User: What is the target, and where is the binding site?

Model: It is ribosomal RNA small subunit methyltransferase D from Gammaproteobacteria. The site consists mostly of loops, with a little helix and strand.

User: Here is the target sequence: MSEVLLARRPKGRRRPQNSLRIIAGRWRSRKIDFIDSIEVRPTPDRIRETLFNWLGTRTPGSRCLDLFAGSGILSIEALSRGAASVTLVDRNPEVVHHIRSTLSHLGGLDTVTLHASHADHFVSGSKEQFDLVFLDPPFSLCDGHTADNNLMLSTLEDLSAHGLLADSAMVYVESPRALDALTLPSKWQIDRYKRAGDVHYGLLSQSSGCPTNGVCV

And the starting design, a 64-residue minibinder: QPPGEEDAAEVFAPARALIERLLREATDPQARARLQGYLRAAESNPDDPEFIIELRRRVLREQQ

The predicted pose of the binder on its target:
Amino acid sequence: MSEVLLARRPKGRRRPQNSLRIIAGRWRSRKIDFIDSIEVRPTPDRIRETLFNWLGTRTPGSRCLDLFAGSGILSIEALSRGAASVTLVDRNPEVVHHIRSTLSHLGGLDTVTLHASHADHFVSGSKEQFDLVFLDPPFSLCDGHTADNNLMLSTLEDLSAHGLLADSAMVYVESPRALDALTLPSKWQIDRYKRAGDVHYGLLSQSSGCPTNGVCV
Amino acid sequence: QPPGEEDAAEVFAPARALIERLLREATDPQARARLQGYLRAAESNPDDPEFIIELRRRVLREQQ
């Protein structure tokens, strides 16, 4: 090497300033790093614990979709707890690349499909059905009270319109607004709802017009 | 052994055995993926009998 500009030693692996703990399952206590970005807002441990307690035995064997994957932590937790597969979507290809690297290290890639895509493009093009959907779009795009001006709500409409929801599917949402102050799209209902600081979160489902015992004609 | 731990083991072992048997019999890739997920979930929660009981019920319902 000529006297090139290596006046300081090459940086080693930078210590992660933003890491997340996997709470339960096969990867319990493992930590993952995420890209430090204004658009990535990882779900805190407390909320993730509540979510997966709500889901209970719905998580094992489930087909999961994460439309605004971000750190990937919800999907990784689901896989750790026995989800059959996860499809992760994020519009930022650097985010997708990082999630792929994390899953390769954990040994989970064989059950994962990754898309660097806008959520609406994925939803309109997909023929797959999902049992669990994680829906955590950027809060700055969720300012309105209706689907016309709230990305979370318009995505709920799209999931239904394009047939991506399996029977009895549950959709997890995060919102900067109280869920009961929103105009949910037709047939959507809140099954679970809590607040943690400025984050409103819950589980939603669709009524299918079937009897309450879940039998459809 | 404490009674709670003994009860959990009595619930866990039959559930795990059921899932393992179904995995040996399954040929459909989607069914195998679901059963592998159930097995991972059971093995991660051996000390939670309510969870294991409900998981076993889900497995059995899917076999109808």
């Amino acid at each position: 090497m000529s006297e090139v500009l290596l006046a300081r030693r090459p940086k080693g692996r930078r210590r992660p300033q933003n890491s997340l703990r996997i709470i339960a399952g096969r990867w319990r206590s493992r930590k993952i790093d995420f890209i430090d970005s204004i658009e990535v807002r990882p779900t805190p441990d407390r909320i993730r614990e509540t979510l997966f307690n709500w889901l209970g035995t719905r998580t094992p064997g489930s087909r999961c979709l994460d439309l605004f994957a971000g750190s990937g932590i919800l999907s990784i937790e689901a896989l750790s707890r026995g989800a059959a597969s996860v499809t992760l979507v994020d519009r930022n290809p650097e985010v997708v690349h990082h999630i792929r690297s994390t899953l390769s290290h954990l040994g989970g890639l064989d059950t994962v499909t990754l898309h660097a895509s806008h959520a609406d493009h994925f939803v309109s093009g997909s023929k797959e059905q999902f049992d669990l959907v994680f829906l955590d779009p950027p809060f700055s795009l969720c300012d309105g009270h209706t689907a016309d001006n709230n990305l979370m709500l318009s995505t709920l409409e799209d999931l239904s319109a394009h047939g991506l929801l399996a029977d009895s599917a549950m959709v997890y949402v995060e919102s900067p607004r109280a869920l009961d102050a929103l105009t949910l799209p037709s047939k959507w209902q809140i099954d679970r709802y809590k607040r943690a600081g400025d984050v409103h979160y819950g589980l939603l489902s669709q009524s299918s017009g079937c009897p309450t015992n879940g039998v459809c004609v | 052994q404490p009674p709670g731990e003994e009860d959990a083991a009595e619930v866990f072992a039959p559930a795990r055995a059921l899932i393992e048997r179904l995995l040996r019999e399954a040929t459909d890739p989607q069914a195998r993926a679901r059963l592998q997920g159930y097995l991972r979930a059971a093995e991660s929660n051996p000390d939670d009998p309510e969870f294991i009981i409900e998981l076993r019920r889900r497995v059995l319902r899917e076999q109808q």

How do they meet?

Model: Binder helix 2 faces target G25, R26, P60, G61 and G82 to A84, while helix 3 lies against target T57, R58 and P60. All structures and outcomes here are model predictions, untested by experiment.

User: What does Y38->H + A41->S + S44->T + R58->S do to the binder?

Model: It ranks far worse. Originally, binder Y38 and A41 rest on target P60, S44 meets target G25, and binder R58 hydrogen-bonds to the target's T57 backbone. The variant has no reliable pose, and no single replacement can be blamed.

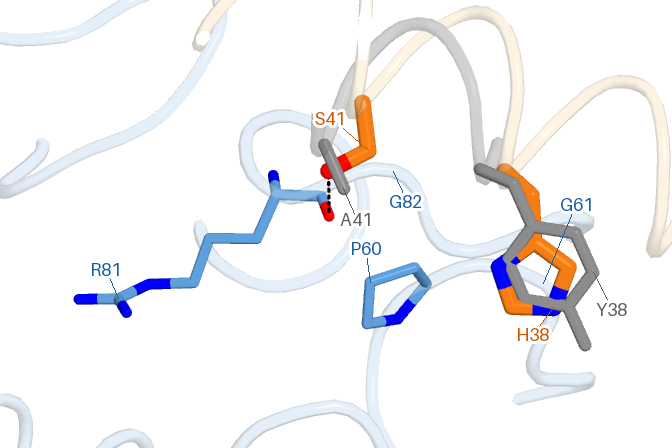
Y38->H + A41->S near target P60, G61, R81 and G82, with old side chains gray, new ones orange and target residues blue. In every panel, a dashed line is a polar contact in that particular model; the text counts only contacts that most of the models share.

User: And Y38->T + A41->R + R58->D?

Model: A large predicted loss, with the placement uncertain. Arginine may crowd the spot where alanine meets target P60, and the shorter residues at 38 and 58 may fall short of the target.

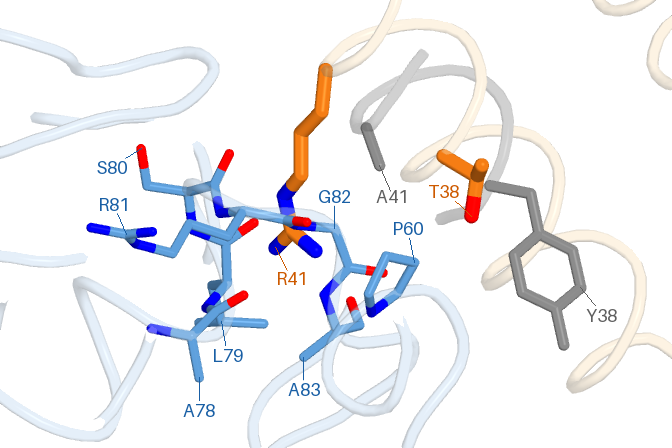
Y38->T + A41->R overlaid on the working design's pose, near target P60 and A78 to A83.

User: How about R34->K + F51->M + R58->M?

Model: This is predicted to bind much more weakly. Binder K34 still meets target G61, M51 still meets target T57, and binder A33 gains contact with target A84. However, M58 only grazes target T57 and P60. Its side chain cannot supply arginine's backbone hydrogen bond, a plausible but unisolated cause.

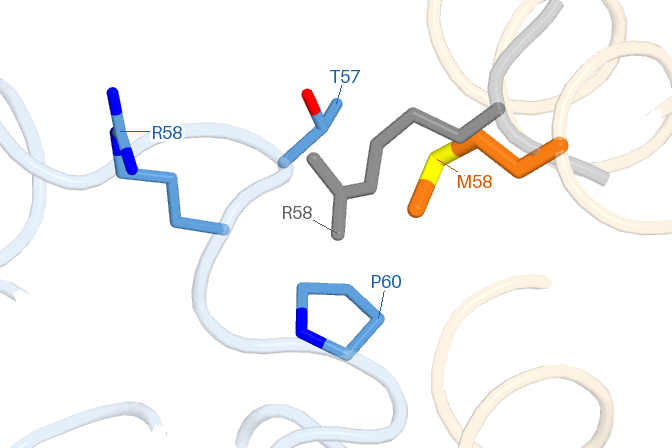
R58->M beside target T57, R58 and P60.

User: What about R34->N + G37->H + R40->F + R58->H?

Model: It ranks far worse, with no dependable pose. Binder G37 lies just against target P60, G61 and G82, where a ring may not fit. The arginines at 40 and 58 also take with them their hydrogen bonds to the target's A83 and T57 backbone.

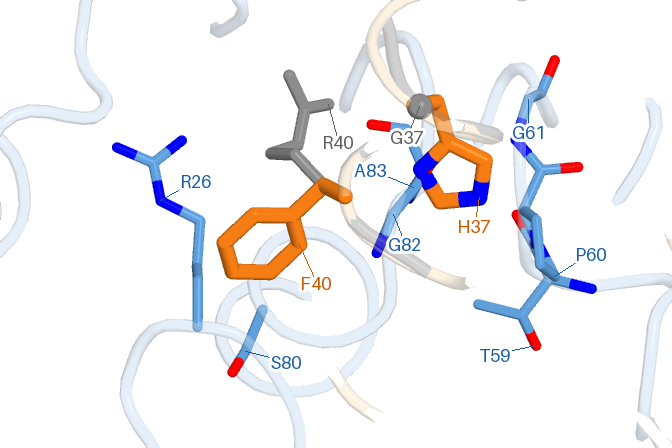
G37->H + R40->F overlaid on the working design's pose, near target R26, P60, G61 and G82.

User: What happens with G37->E + Y38->R + E54->Q?

Model: It is predicted to destabilize the complex greatly, leaving its geometry unclear. Charged side chains arrive opposite the uncharged target P60 and G61, which may matter more than the modest change against target T57 at binder position 54.

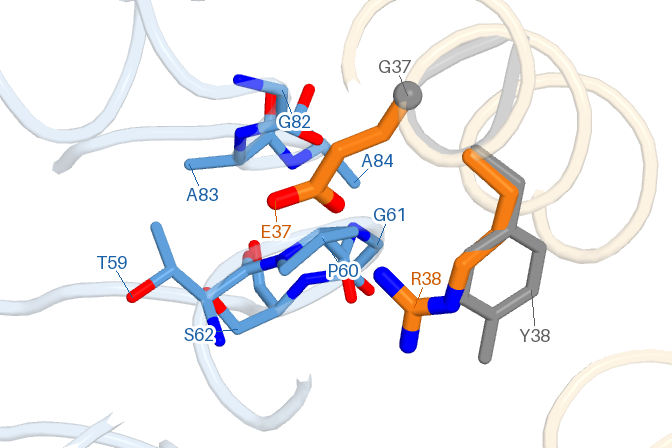
G37->E + Y38->R overlaid on the working design's pose, near target P60, G61 and G82.

User: And R34->S + A41->L + R58->Q?

Model: The predicted loss is large, and no convincing pose emerges. Leucine suits a proline surface chemically but may be too big for alanine's place on target P60. The arginines reaching target G61 and T57 are gone too.

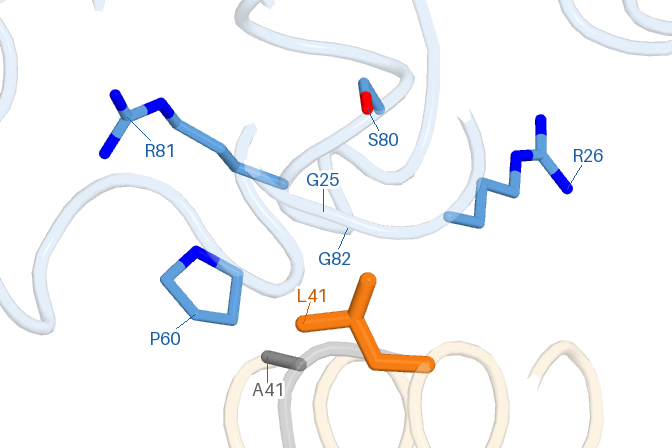
A41->L among target G25, R26, P60 and S80 to G82.

User: How does G37->T + A41->R + S44->G + R58->K fare?

Model: It ranks far worse and cannot be placed reliably. Lysine preserves the charge at binder position 58, but glycine removes the side chain facing target G25, and positions 37 and 41 both grow near target P60, possibly holding the helix away.

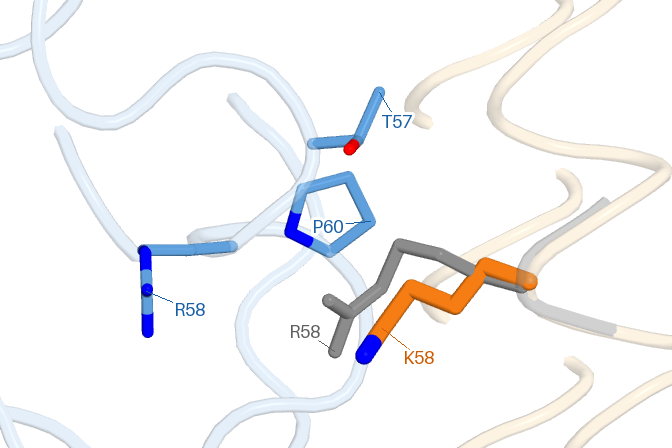
R58->K overlaid on the working design's pose, beside target T57, R58 and P60.

User: What about A33->L + R40->Y + A41->T + F51->Y?

Model: Much weaker binding is predicted, without a trustworthy pose. The variant enlarges the alanines facing target A84 and P60, drops the hydrogen bond to target A83 and adds a hydroxyl near target T57. Their effects cannot be separated.

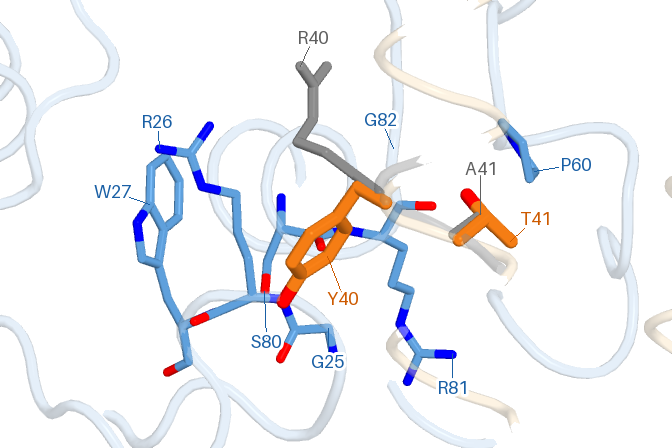
R40->Y + A41->T overlaid on the working design's pose, near target G25, R26, P60 and G82.

User: And G37->P alone?

Model: That ranks far worse, with no settled pose. Glycine probably lets helix 2 approach target P60, G61 and G82 closely. Proline adds bulk and also disrupts helices, so either could be responsible.

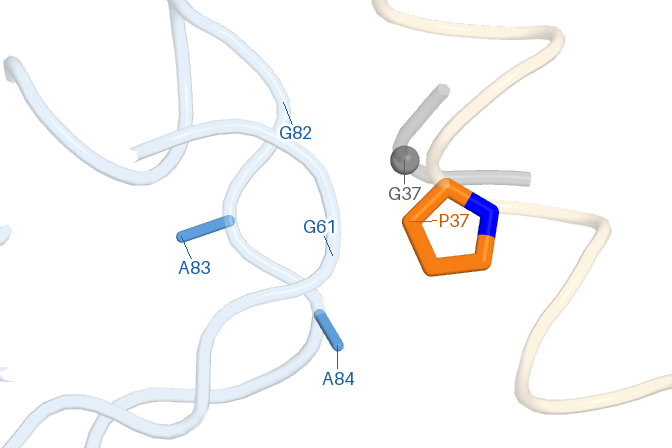
G37->P near target G61, G82, A83 and A84.

User: What does Q36->R do?

Model: It gives a predicted gain and becomes the working design. Neither residue at this helix 2 position touches the target consistently, so the contacts offer no explanation.

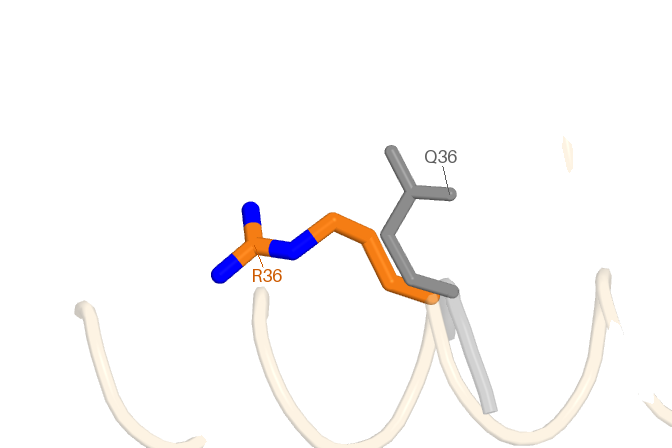
Q36->R, with no target residue close enough to draw.

User: How about A33->I + R34->Q + L55->F?

Model: This is predicted to destabilize the complex severely, and its pose is uncertain. Larger side chains at 33 and 55 might crowd target A84 and P60, while glutamine may not reproduce arginine's contact with target G61.

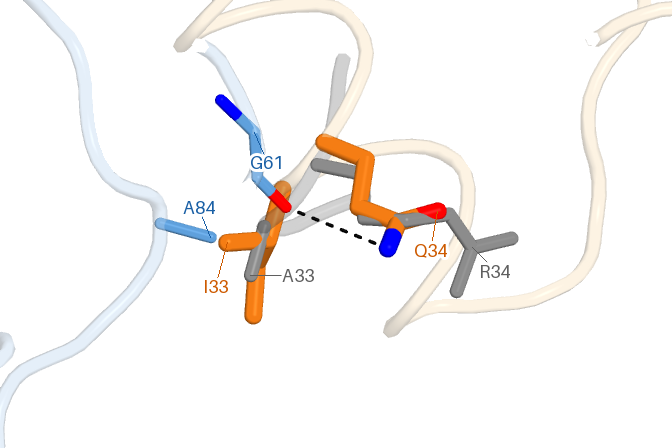
A33->I + R34->Q near target G61 and A84.

User: And R34->I by itself?

Model: It ranks worse. Isoleucine still touches target G61, but binder Y38 loses its own contact there. A long, flexible side chain seems to suit this loop better than a short, branched one.

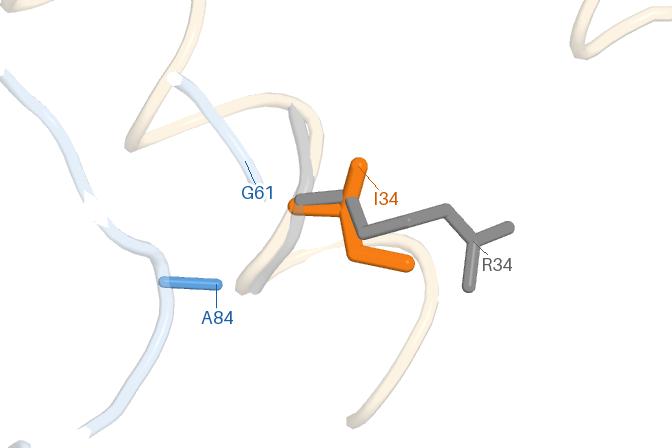
R34->I near target G61 and A84.

User: What happens with R36->K + Y38->Q + I52->L?

Model: It is predicted to bind more tightly, and all three carry forward. Binder Q38 keeps tyrosine's contact with target P60 but gives up G61, while positions 36 and 52 stay off the interface. Binder R34 now hydrogen-bonds to the target's G61 backbone, F51 reaches target P60, and binder R58 gains a hydrogen bond to target T57. Slimmer glutamine may let the helices settle, though no variant isolates it.

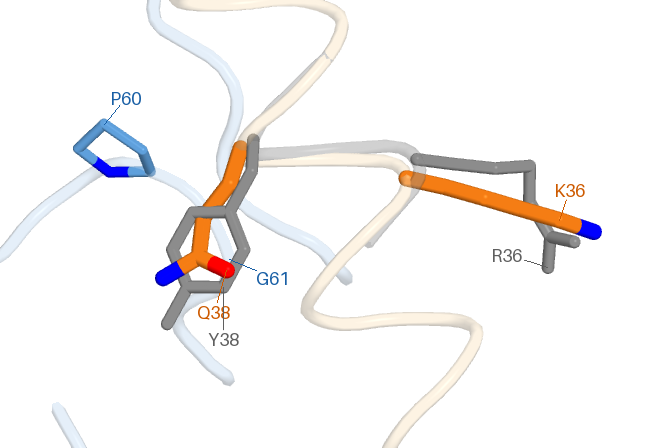
R36->K + Y38->Q, with target P60 and G61.

User: And T27->S + R40->I + S44->H + Q63->N?

Model: This ranks better and becomes the working design. Binder R40 had sat near the equally positive target R26. Isoleucine removes that repulsion and lies against R26 and G82, while binder H44 rests on target G25 and R26. These changes may outweigh the lost hydrogen bonds to the target's A83, R26 and G61 backbone and the lost contact of binder F51 with target P60. Positions 27 and 63 make no lasting contact, and the credit belongs to the group.

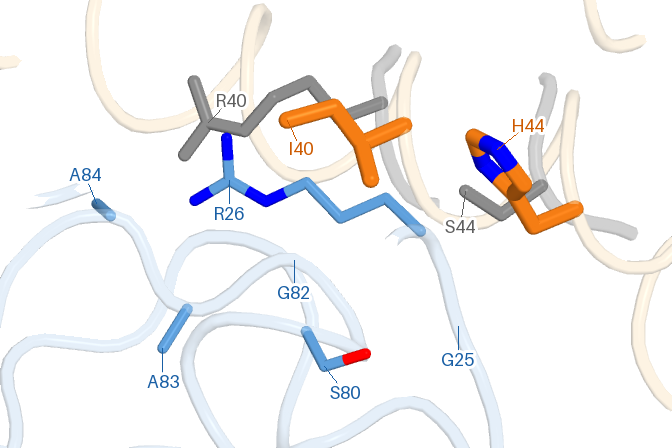
R40->I + S44->H near target G25, R26 and G82 to A84.

User: What about G4->T + V11->A + A13->R?

Model: It ranks about the same and is not kept. These loop and helix 1 positions lie off the interface. Binder R34 regains its hydrogen bond to target G61, without evident benefit.

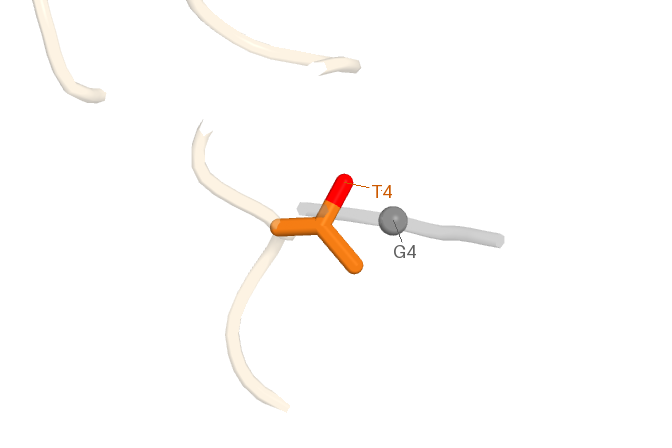
G4->T, with no target residue close enough to draw.

User: How does R34->L + G37->S + I40->K + L55->F fare?

Model: It brings a large predicted loss and no reliable pose. Lysine restores a positive charge where isoleucine meets target R26, and serine adds bulk near target G61 and G82. The changes at 34 and 55, facing target G61 and P60, could also contribute.

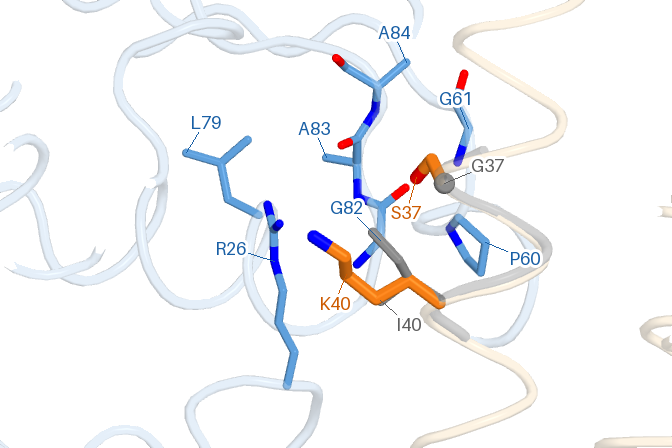
G37->S + I40->K overlaid on the working design's pose, near target R26, P60, G61 and G82.

User: And R58->Y in the binder?

Model: It is predicted to bind more weakly. Tyrosine keeps the contact with target T57 but loses that with target R58. Although it removes a like-charge pairing, arginine's reach appears to be worth more.

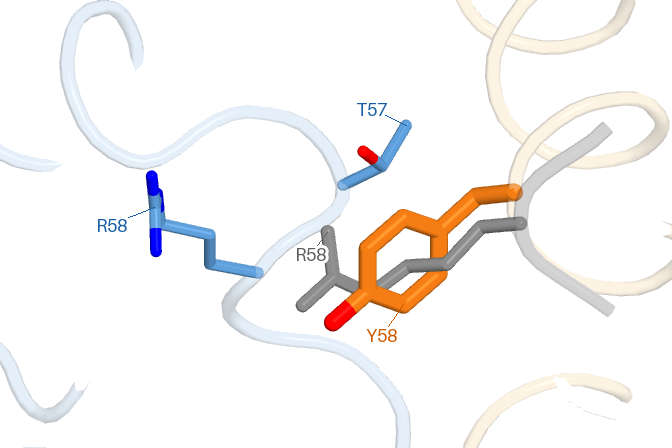
R58->Y beside target T57 and R58.

User: What does E62->N do?

Model: The ranking is essentially unchanged, so the working design stays. Neither side chain at this helix 3 position has a stable target contact.

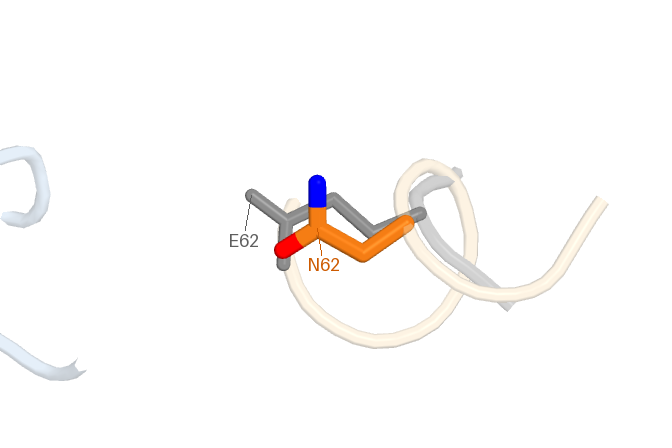
E62->N, with no target residue close enough to draw.

User: Which design is best overall?

Model: The one carrying T27->S + Q36->K + Y38->Q + R40->I + S44->H + I52->L + Q63->N. It ranks far better than the start, and its interface is predicted with confidence.

Its sequence is: QPPGEEDAAEVFAPARALIERLLREASDPQARARLKGQLIAAEHNPDDPEFLIELRRRVLRENQ

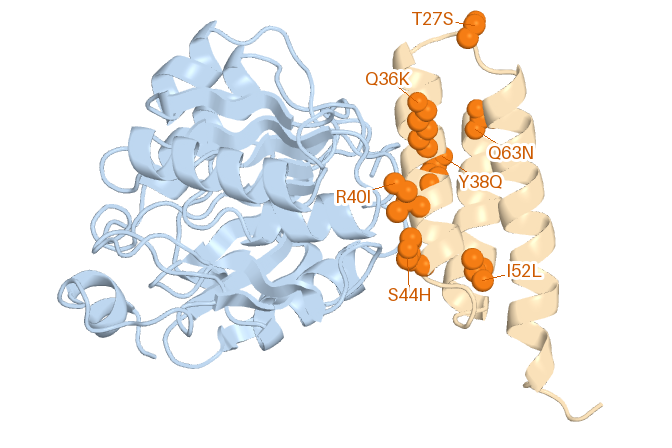
The final complex, with the target pale blue, the binder pale orange and side chains that differ from the start as orange spheres.

User: So what does this target want from a binder?

Model: The predictions favor a close fit around target P60 and G61, with binder G37 and A41 staying small, Q38 and L55 resting on the proline, and a long R34 reaching the glycine. On one flank, they favor hydrophobic I40 and the H44 ring against target R26, though these arrived together. On the other, binder F51, E54 and a long R58 cover target T57. Binder Q30 adds a contact with target R63.

They disfavor proline at 37, isoleucine at 34 and tyrosine at 58, each tried alone. Extra bulk at 37 or 41 and positive charge at 40 also look worth avoiding, though that evidence comes mostly from combined replacements.